Engineer: The target is cytochrome C from Hyphomicrobiales: MAWKWTARSLFAAAAVGGLTLMPLAAFTQVNAPSQKHEPYVPRLGDIMETMQLRHFKLWFSGRLGNWDLAEYELGQMRASFQDALTLYPGIPVADMSSMTEPARLIGEAIQEKNGPKFATAFKDMTDACNACHHSIGRGFIVVQVPTSSPFSNQSFAPPAK

The starting minibinder is: MTREEKRAEFAAYFAYLAEQREVLSAELQRQGGLSPELRKEFSKLYDDMEENDHDFRKFLKEQ

Backbone model:
Amino acid sequence: MAWKWTARSLFAAAAVGGLTLMPLAAFTQVNAPSQKHEPYVPRLGDIMETMQLRHFKLWFSGRLGNWDLAEYELGQMRASFQDALTLYPGIPVADMSSMTEPARLIGEAIQEKNGPKFATAFKDMTDACNACHHSIGRGFIVVQVPTSSPFSNQSFAPPAK
Amino acid sequence: MTREEKRAEFAAYFAYLAEQREVLSAELQRQGGLSPELRKEFSKLYDDMEENDHDFRKFLKEQ
């Protein structure tokens, strides 16, 4: 079998490198990450524990007029709820609707610095939490408007100026 | 457009958005994780659902 070698066949130039004949696998195999990971998905119960902490902190911050902290905690609750809806498609879309209006009204109350409106909207959001728990067969999980803070290590009052 | 036709329009759009949630959920499963691009698509979907719900509540209050 006659192979015609042309000036385009540069095997001799590549051989001068020597390292091109040594497999680079020796340098990459040591540093190669583990090949296969199962995707990590937080359990719905873990997301809801985060939601519960936000529910507490949102309440006390709004009740004490720390509107910056209330806005922050509302944003964190929205993000956690979106994660639940995204990762758990068995949650009915209708339960999202029941949460969105109270959450929007809480946001309005925070911007208006309106304590009574905040308290009413927060109660309505708490009712929506329980309605969703019923709709997904978890009606034994009942949340309520907080009566006392479990956070001895956090102040919810506005910071001193 | 009649009030009944407007109500049907809100319901049809809500059903469309619910279908898009199923489409995005299938893509999430296919990717095996939540990419930044897919997270943006889910976020837009939820924003659209919230807007439709808000507009529907305004519609119900208008006589």

Analyst: All structures and binding outcomes here are computer predictions, not measurements.

Engineer: Is the Y46V mutant a stronger binder?

Analyst: No, it's predicted to be far weaker. Y46, on the binder's second helix, packs against target Q82, L85, T86 and M96 and hydrogen-bonds to T86. Valine probably cannot span that patch, and no reliable binding arrangement emerges.

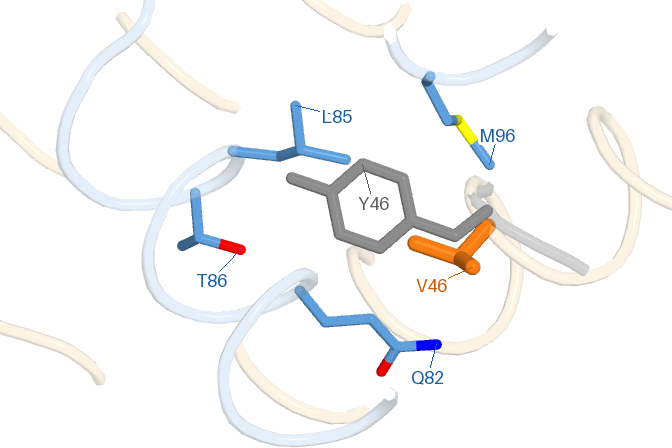
Y46V overlaid on the earlier pose near target Q82, L85, T86 and M96, with the old side chain gray, the new orange and the target blue. Each close-up shows one of several predicted models, with close polar atoms joined by dashes; the text follows the consensus of the predictions, so the two can differ.

Engineer: Is F42M/Y46I a gain-of-affinity pair?

Analyst: No, predicted affinity falls sharply, with no convincing pose. Binder F42 normally rests on target T86. Losing both aromatic rings probably strips away packing, though neither mutation can be blamed alone.

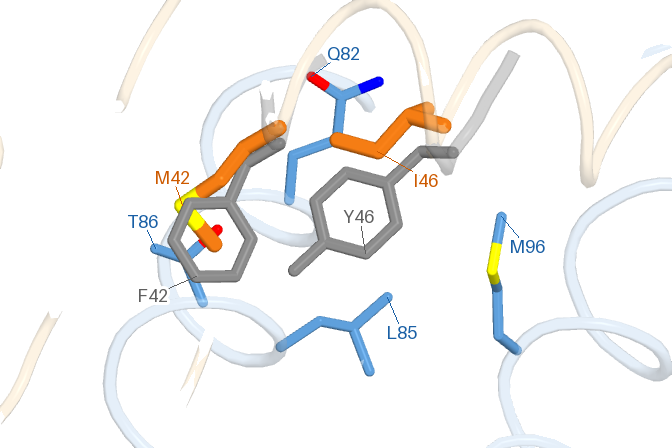
F42M/Y46I overlaid near target Q82, L85, T86 and M96.

Engineer: Does L34E weaken binding?

Analyst: Yes, greatly, in the model. L34 lies in the binder's loop against target T86, and with glutamate the placement becomes uncertain. A charge presumably suits this nonpolar contact poorly.

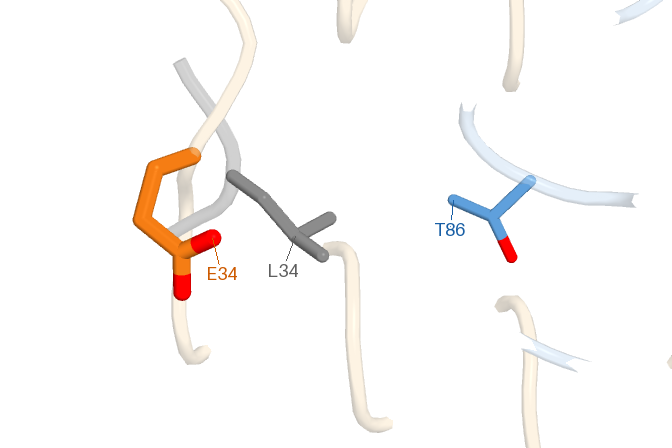
L34E overlaid near target T86.

Engineer: Does binding get worse or better with D53S?

Analyst: Much worse, most likely, with no dependable complex predicted. Binder D53, on the second helix, sits near target E101, so serine might have relieved repulsion. The contacts don't explain the loss.

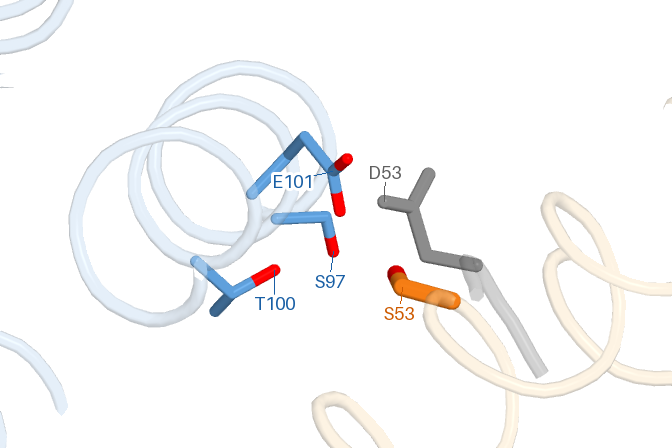
D53S near target S97, T100 and E101.

Engineer: Is the F42H mutant a stronger binder?

Analyst: No, it's computed to be far weaker and lacks a clear pose. Histidine keeps a ring, but a smaller, more polar one, which may cover target T86 less well.

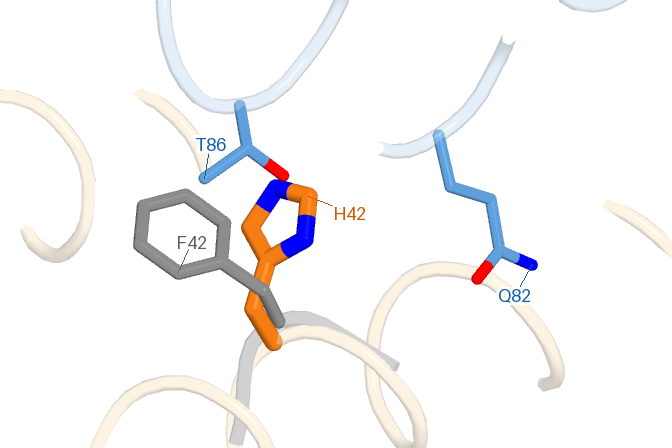
F42H overlaid near target Q82 and T86.

Engineer: Is Y46W a gain-of-affinity mutation?

Analyst: Yes, predicted affinity improves, making this the baseline. Tryptophan packs on the same target residues and still hydrogen-bonds to T86, though no longer to its backbone. Binder L28 gains contact with target L87, and binder R57 bonds to target S97. The broader ring plausibly fills the patch better.

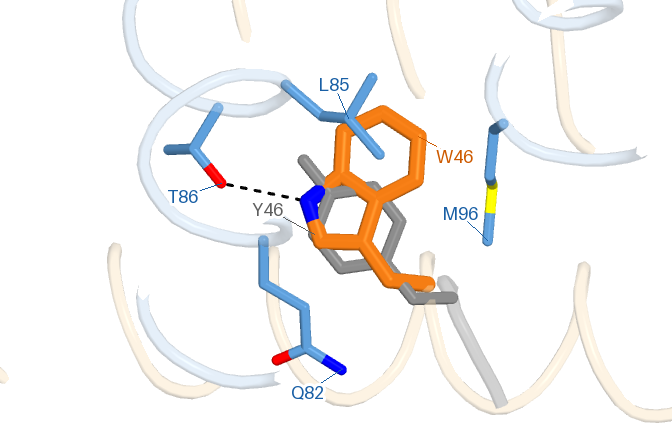
Y46W near target Q82, L85, T86 and M96.

Engineer: Does R39Y weaken binding?

Analyst: No, it's predicted to strengthen it, and joins the baseline. This second-helix position trades a salt bridge with target D83 for a hydrogen bond, so the charge seems dispensable. Binder F14 picks up target V93, while binder L28 and L34 leave target L87 and W46 stops packing on target T86. That mixed exchange doesn't clearly explain the gain.

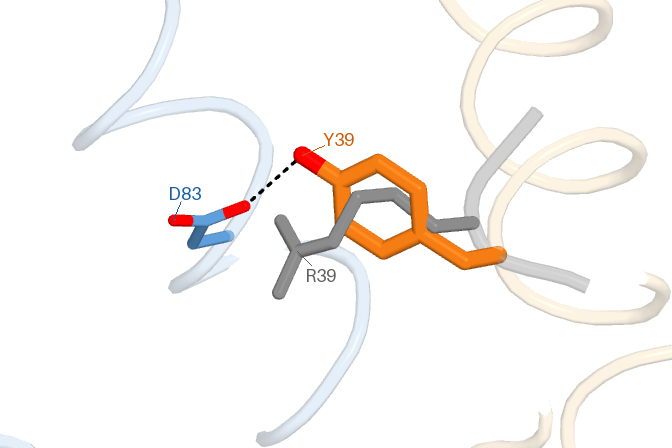
R39Y near target D83.

Engineer: Is binding worse or better with Q29I?

Analyst: Far worse, the model suggests, with no trustworthy pose. Q29, on the binder's first helix, has no consistent target contact, so the interface offers no explanation.

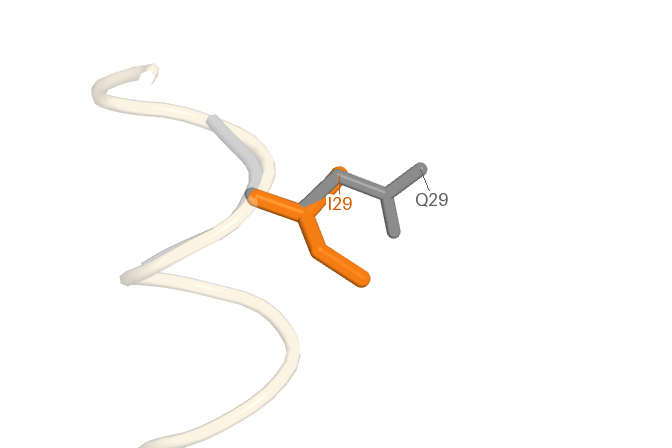
Q29I overlaid on the earlier pose, with no target residue close enough to draw.

Engineer: Is the Q29I/F42G mutant a stronger binder?

Analyst: No, it's predicted to be much weaker, again without a settled pose. Glycine removes the ring against target T86 and may loosen the helix, but Q29I alone already fares very badly.

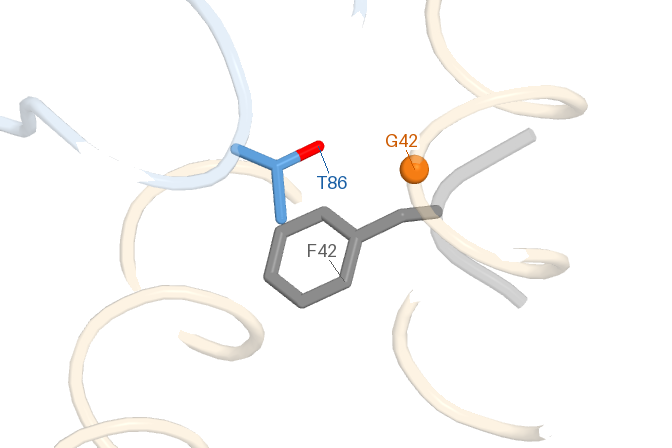
F42G near target T86.

Engineer: Is F14V/R21K a gain-of-affinity pair?

Analyst: Yes, modelled affinity rises, and both first-helix mutations enter the baseline. Binder position 14 moves from target V93 to A94. K21 keeps arginine's hydrogen bonds to the target backbone at L85, Y88 and I91, drops the one to P89, and packs on L85 and V93. Lysine's amino group suits backbone carbonyls.

The pose shifts, bringing binder A18, S25 and W46 onto target V93, P89 and F81, respectively. Binder Y39 and W46 lose their hydrogen bonds, and R57 its salt bridge to target E101. Smaller side chains may allow a snugger fit, but their contributions can't be separated.

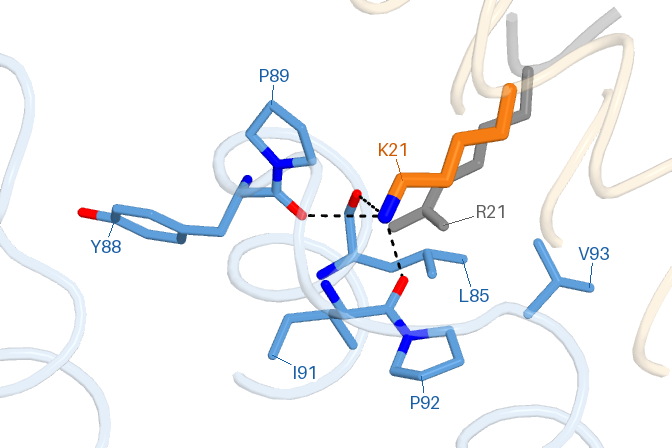
R21K near target L85, Y88, P89, I91, P92 and V93.

Engineer: Does M49F weaken binding?

Analyst: Yes, the predicted drop is large. M49, on the binder's second helix, nestles against target L85, V93, M96 and S97. Phenylalanine loses L85, and as the pose shifts, binder V14 and A18 lose their packing. A rigid ring may fit here less well than flexible methionine.

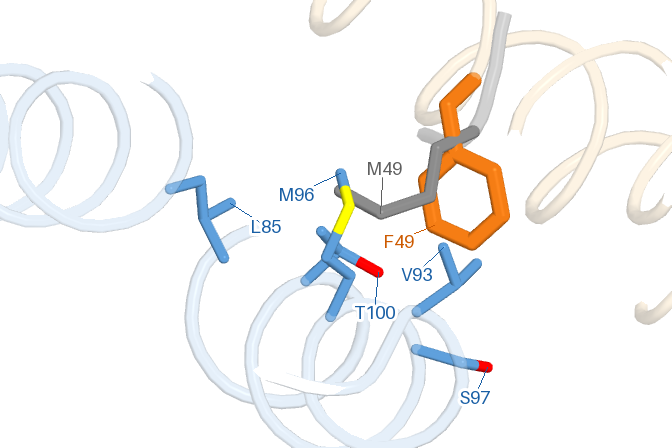
M49F near target L85, V93, M96, S97 and T100.

Engineer: Does binding get worse or better with F42Y/L45T?

Analyst: Much worse, by prediction, with no credible docking. Binder F42 lies on target T86, while binder L45 only grazes target L85. Both mutations add polarity, and threonine may also unsettle the helix; either could be responsible.

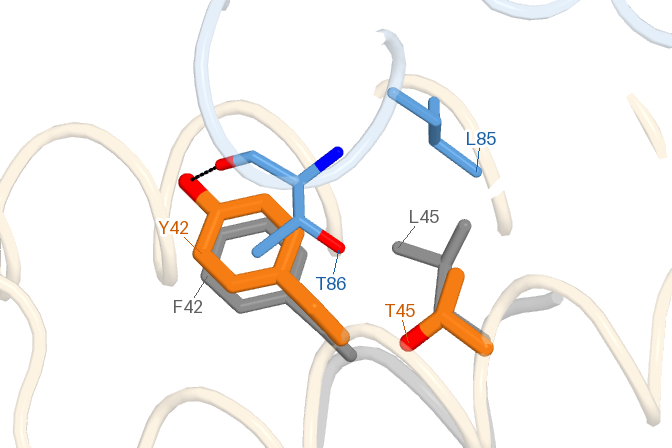
F42Y/L45T near target L85 and T86.

Engineer: Is the V14R mutant a stronger binder?

Analyst: No, it's expected to be far weaker. Arginine swaps packing on target A94 for a hydrogen bond to the target's V93 backbone. The pose shifts, restoring hydrogen bonds from binder Y39 and W46, but binder A18 loses target V93 and K21 loses target L85. Those nonpolar contacts may matter more.

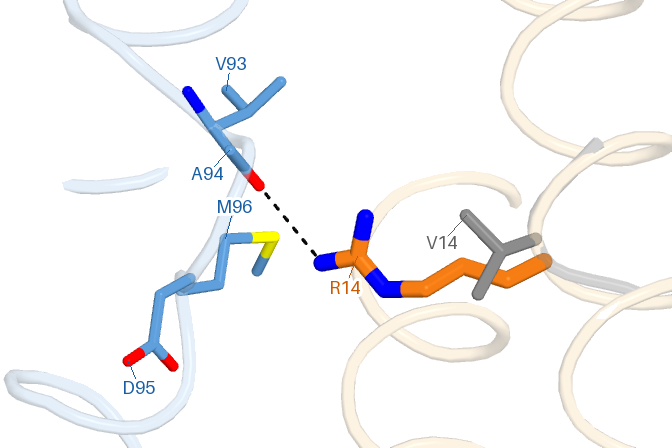
V14R near target V93, A94, D95 and M96, with the old binder overlaid on the new pose.

Engineer: Is F10Y a gain-of-affinity mutation?

Analyst: No, it reduces predicted affinity. Either ring at this first-helix position merely brushes target S97. However, the pose shifts and binder D53 loses its hydrogen bond to S97, which may account for the decline.

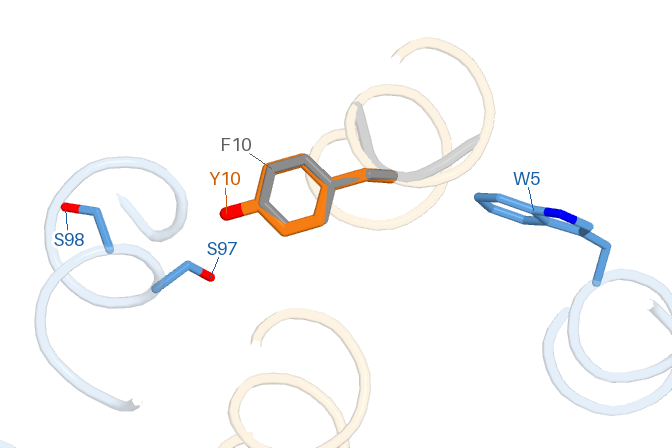
F10Y near target W5, S97 and S98, with the old binder overlaid.

Engineer: Does L28W/W46M weaken binding?

Analyst: Yes, severely, in a model that finds no reliable pose. Binder L28 only skims target T86 and L87, whereas W46 covers target F81, Q82, L85, M96 and T100. Losing that ring is a plausible cause, though added bulk at 28 could contribute.

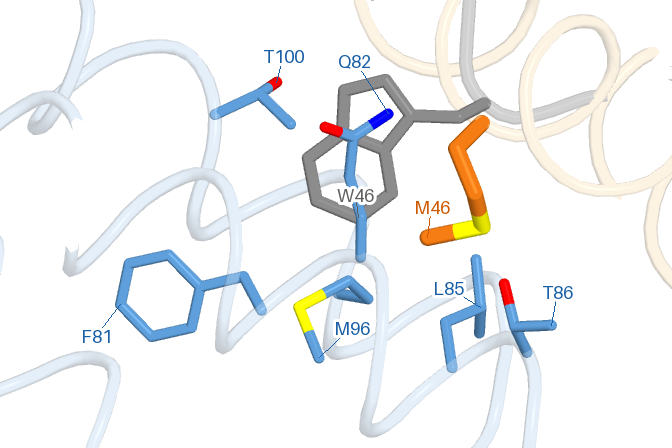
W46M overlaid near target F81, Q82, L85, T86, M96 and T100.

Engineer: Is binding worse or better with G32R?

Analyst: Far worse, most likely, with the predicted placement unresolved. G32, in the binder's loop, has no lasting target contact. The turn may need glycine's backbone freedom, but the contacts can't confirm that.

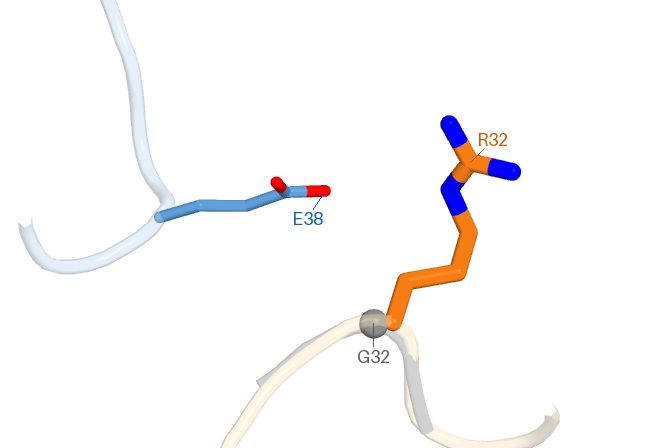
G32R overlaid near target E38.

Engineer: Is the V14T mutant a stronger binder?

Analyst: No, it's modelled as much weaker. Threonine loses the packing on target A94, and the binder adopts a different pose. Since it resembles valine in shape, polarity looks like the problem, consistent with V14R.

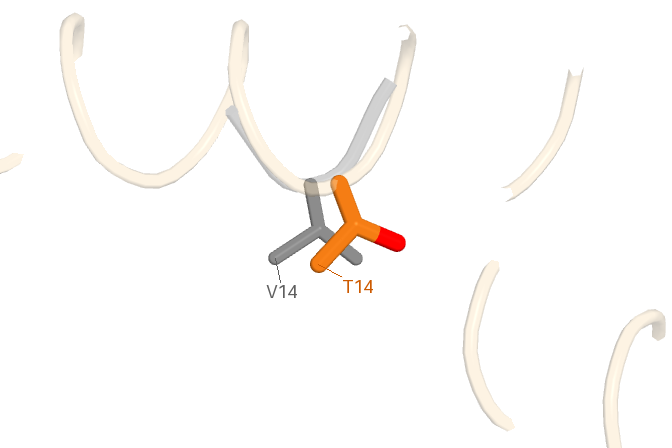
V14T with the old binder overlaid and no target residue close enough to draw.

Engineer: Is S25R a gain-of-affinity mutation?

Analyst: No, computed affinity falls. S25, on the binder's first helix, rests on target P89. Arginine keeps that contact, adds target Y88 and hydrogen-bonds to the target backbone at T86 and L87. The pose shifts, perhaps to accommodate its bulk, but the added contacts don't explain the decline.

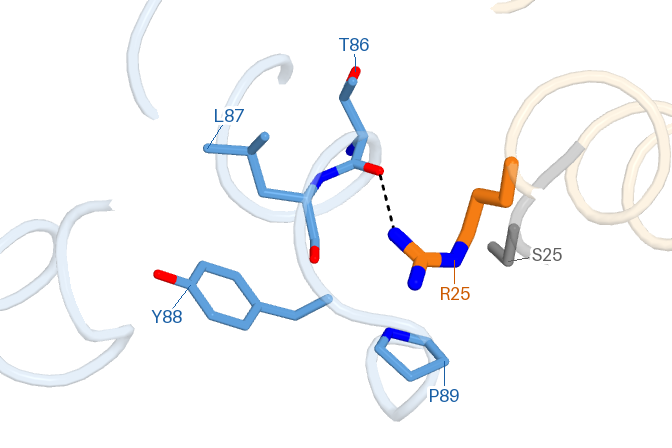
S25R near target T86, L87, Y88 and P89.

Engineer: Which design is best overall?

Analyst: F14V/R21K/R39Y/Y46W, predicted to bind far better than the start, with a confidently modelled interface: MTREEKRAEFAAYVAYLAEQKEVLSAELQRQGGLSPELYKEFSKLWDDMEENDHDFRKFLKEQ

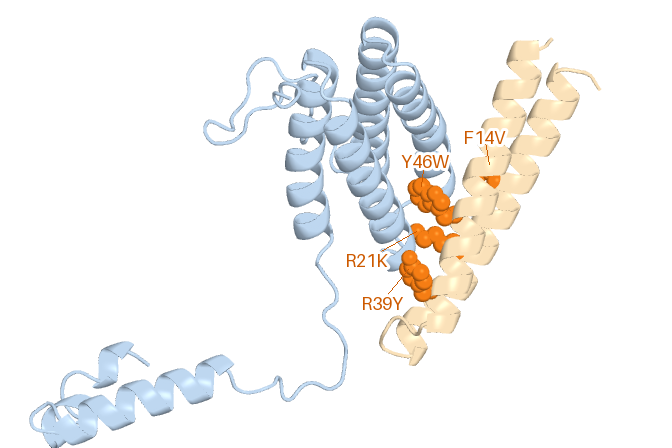
The final complex, with the target pale blue, the binder pale orange and the mutated side chains as orange spheres.

Engineer: What does this target want from a binder?

Analyst: The predictions favor a large aromatic at binder position 46, preferably tryptophan, over the target patch around F81, L85 and M96, with flexible M49 alongside. Binder L34 and F42 supply nonpolar cover for target T86. Along the first helix, they favor compact V14, A18 and S25 against target A94, V93 and P89, with K21 bonding to the target backbone.

At the polar end, binder D53 bonds to target S97, H54 to target E101 and R104, and E50 and R57 pack on target T100 and E101. Tyrosine is favored over arginine at binder position 39, though its hydrogen bond doesn't persist.

The predictions argue against shrinking binder position 46, putting polar groups at 14, 34 or 42, or adding bulk at 25 or 49. They also favor keeping binder F10, Q29 and G32 despite little target contact, and D53 despite the like charge nearby.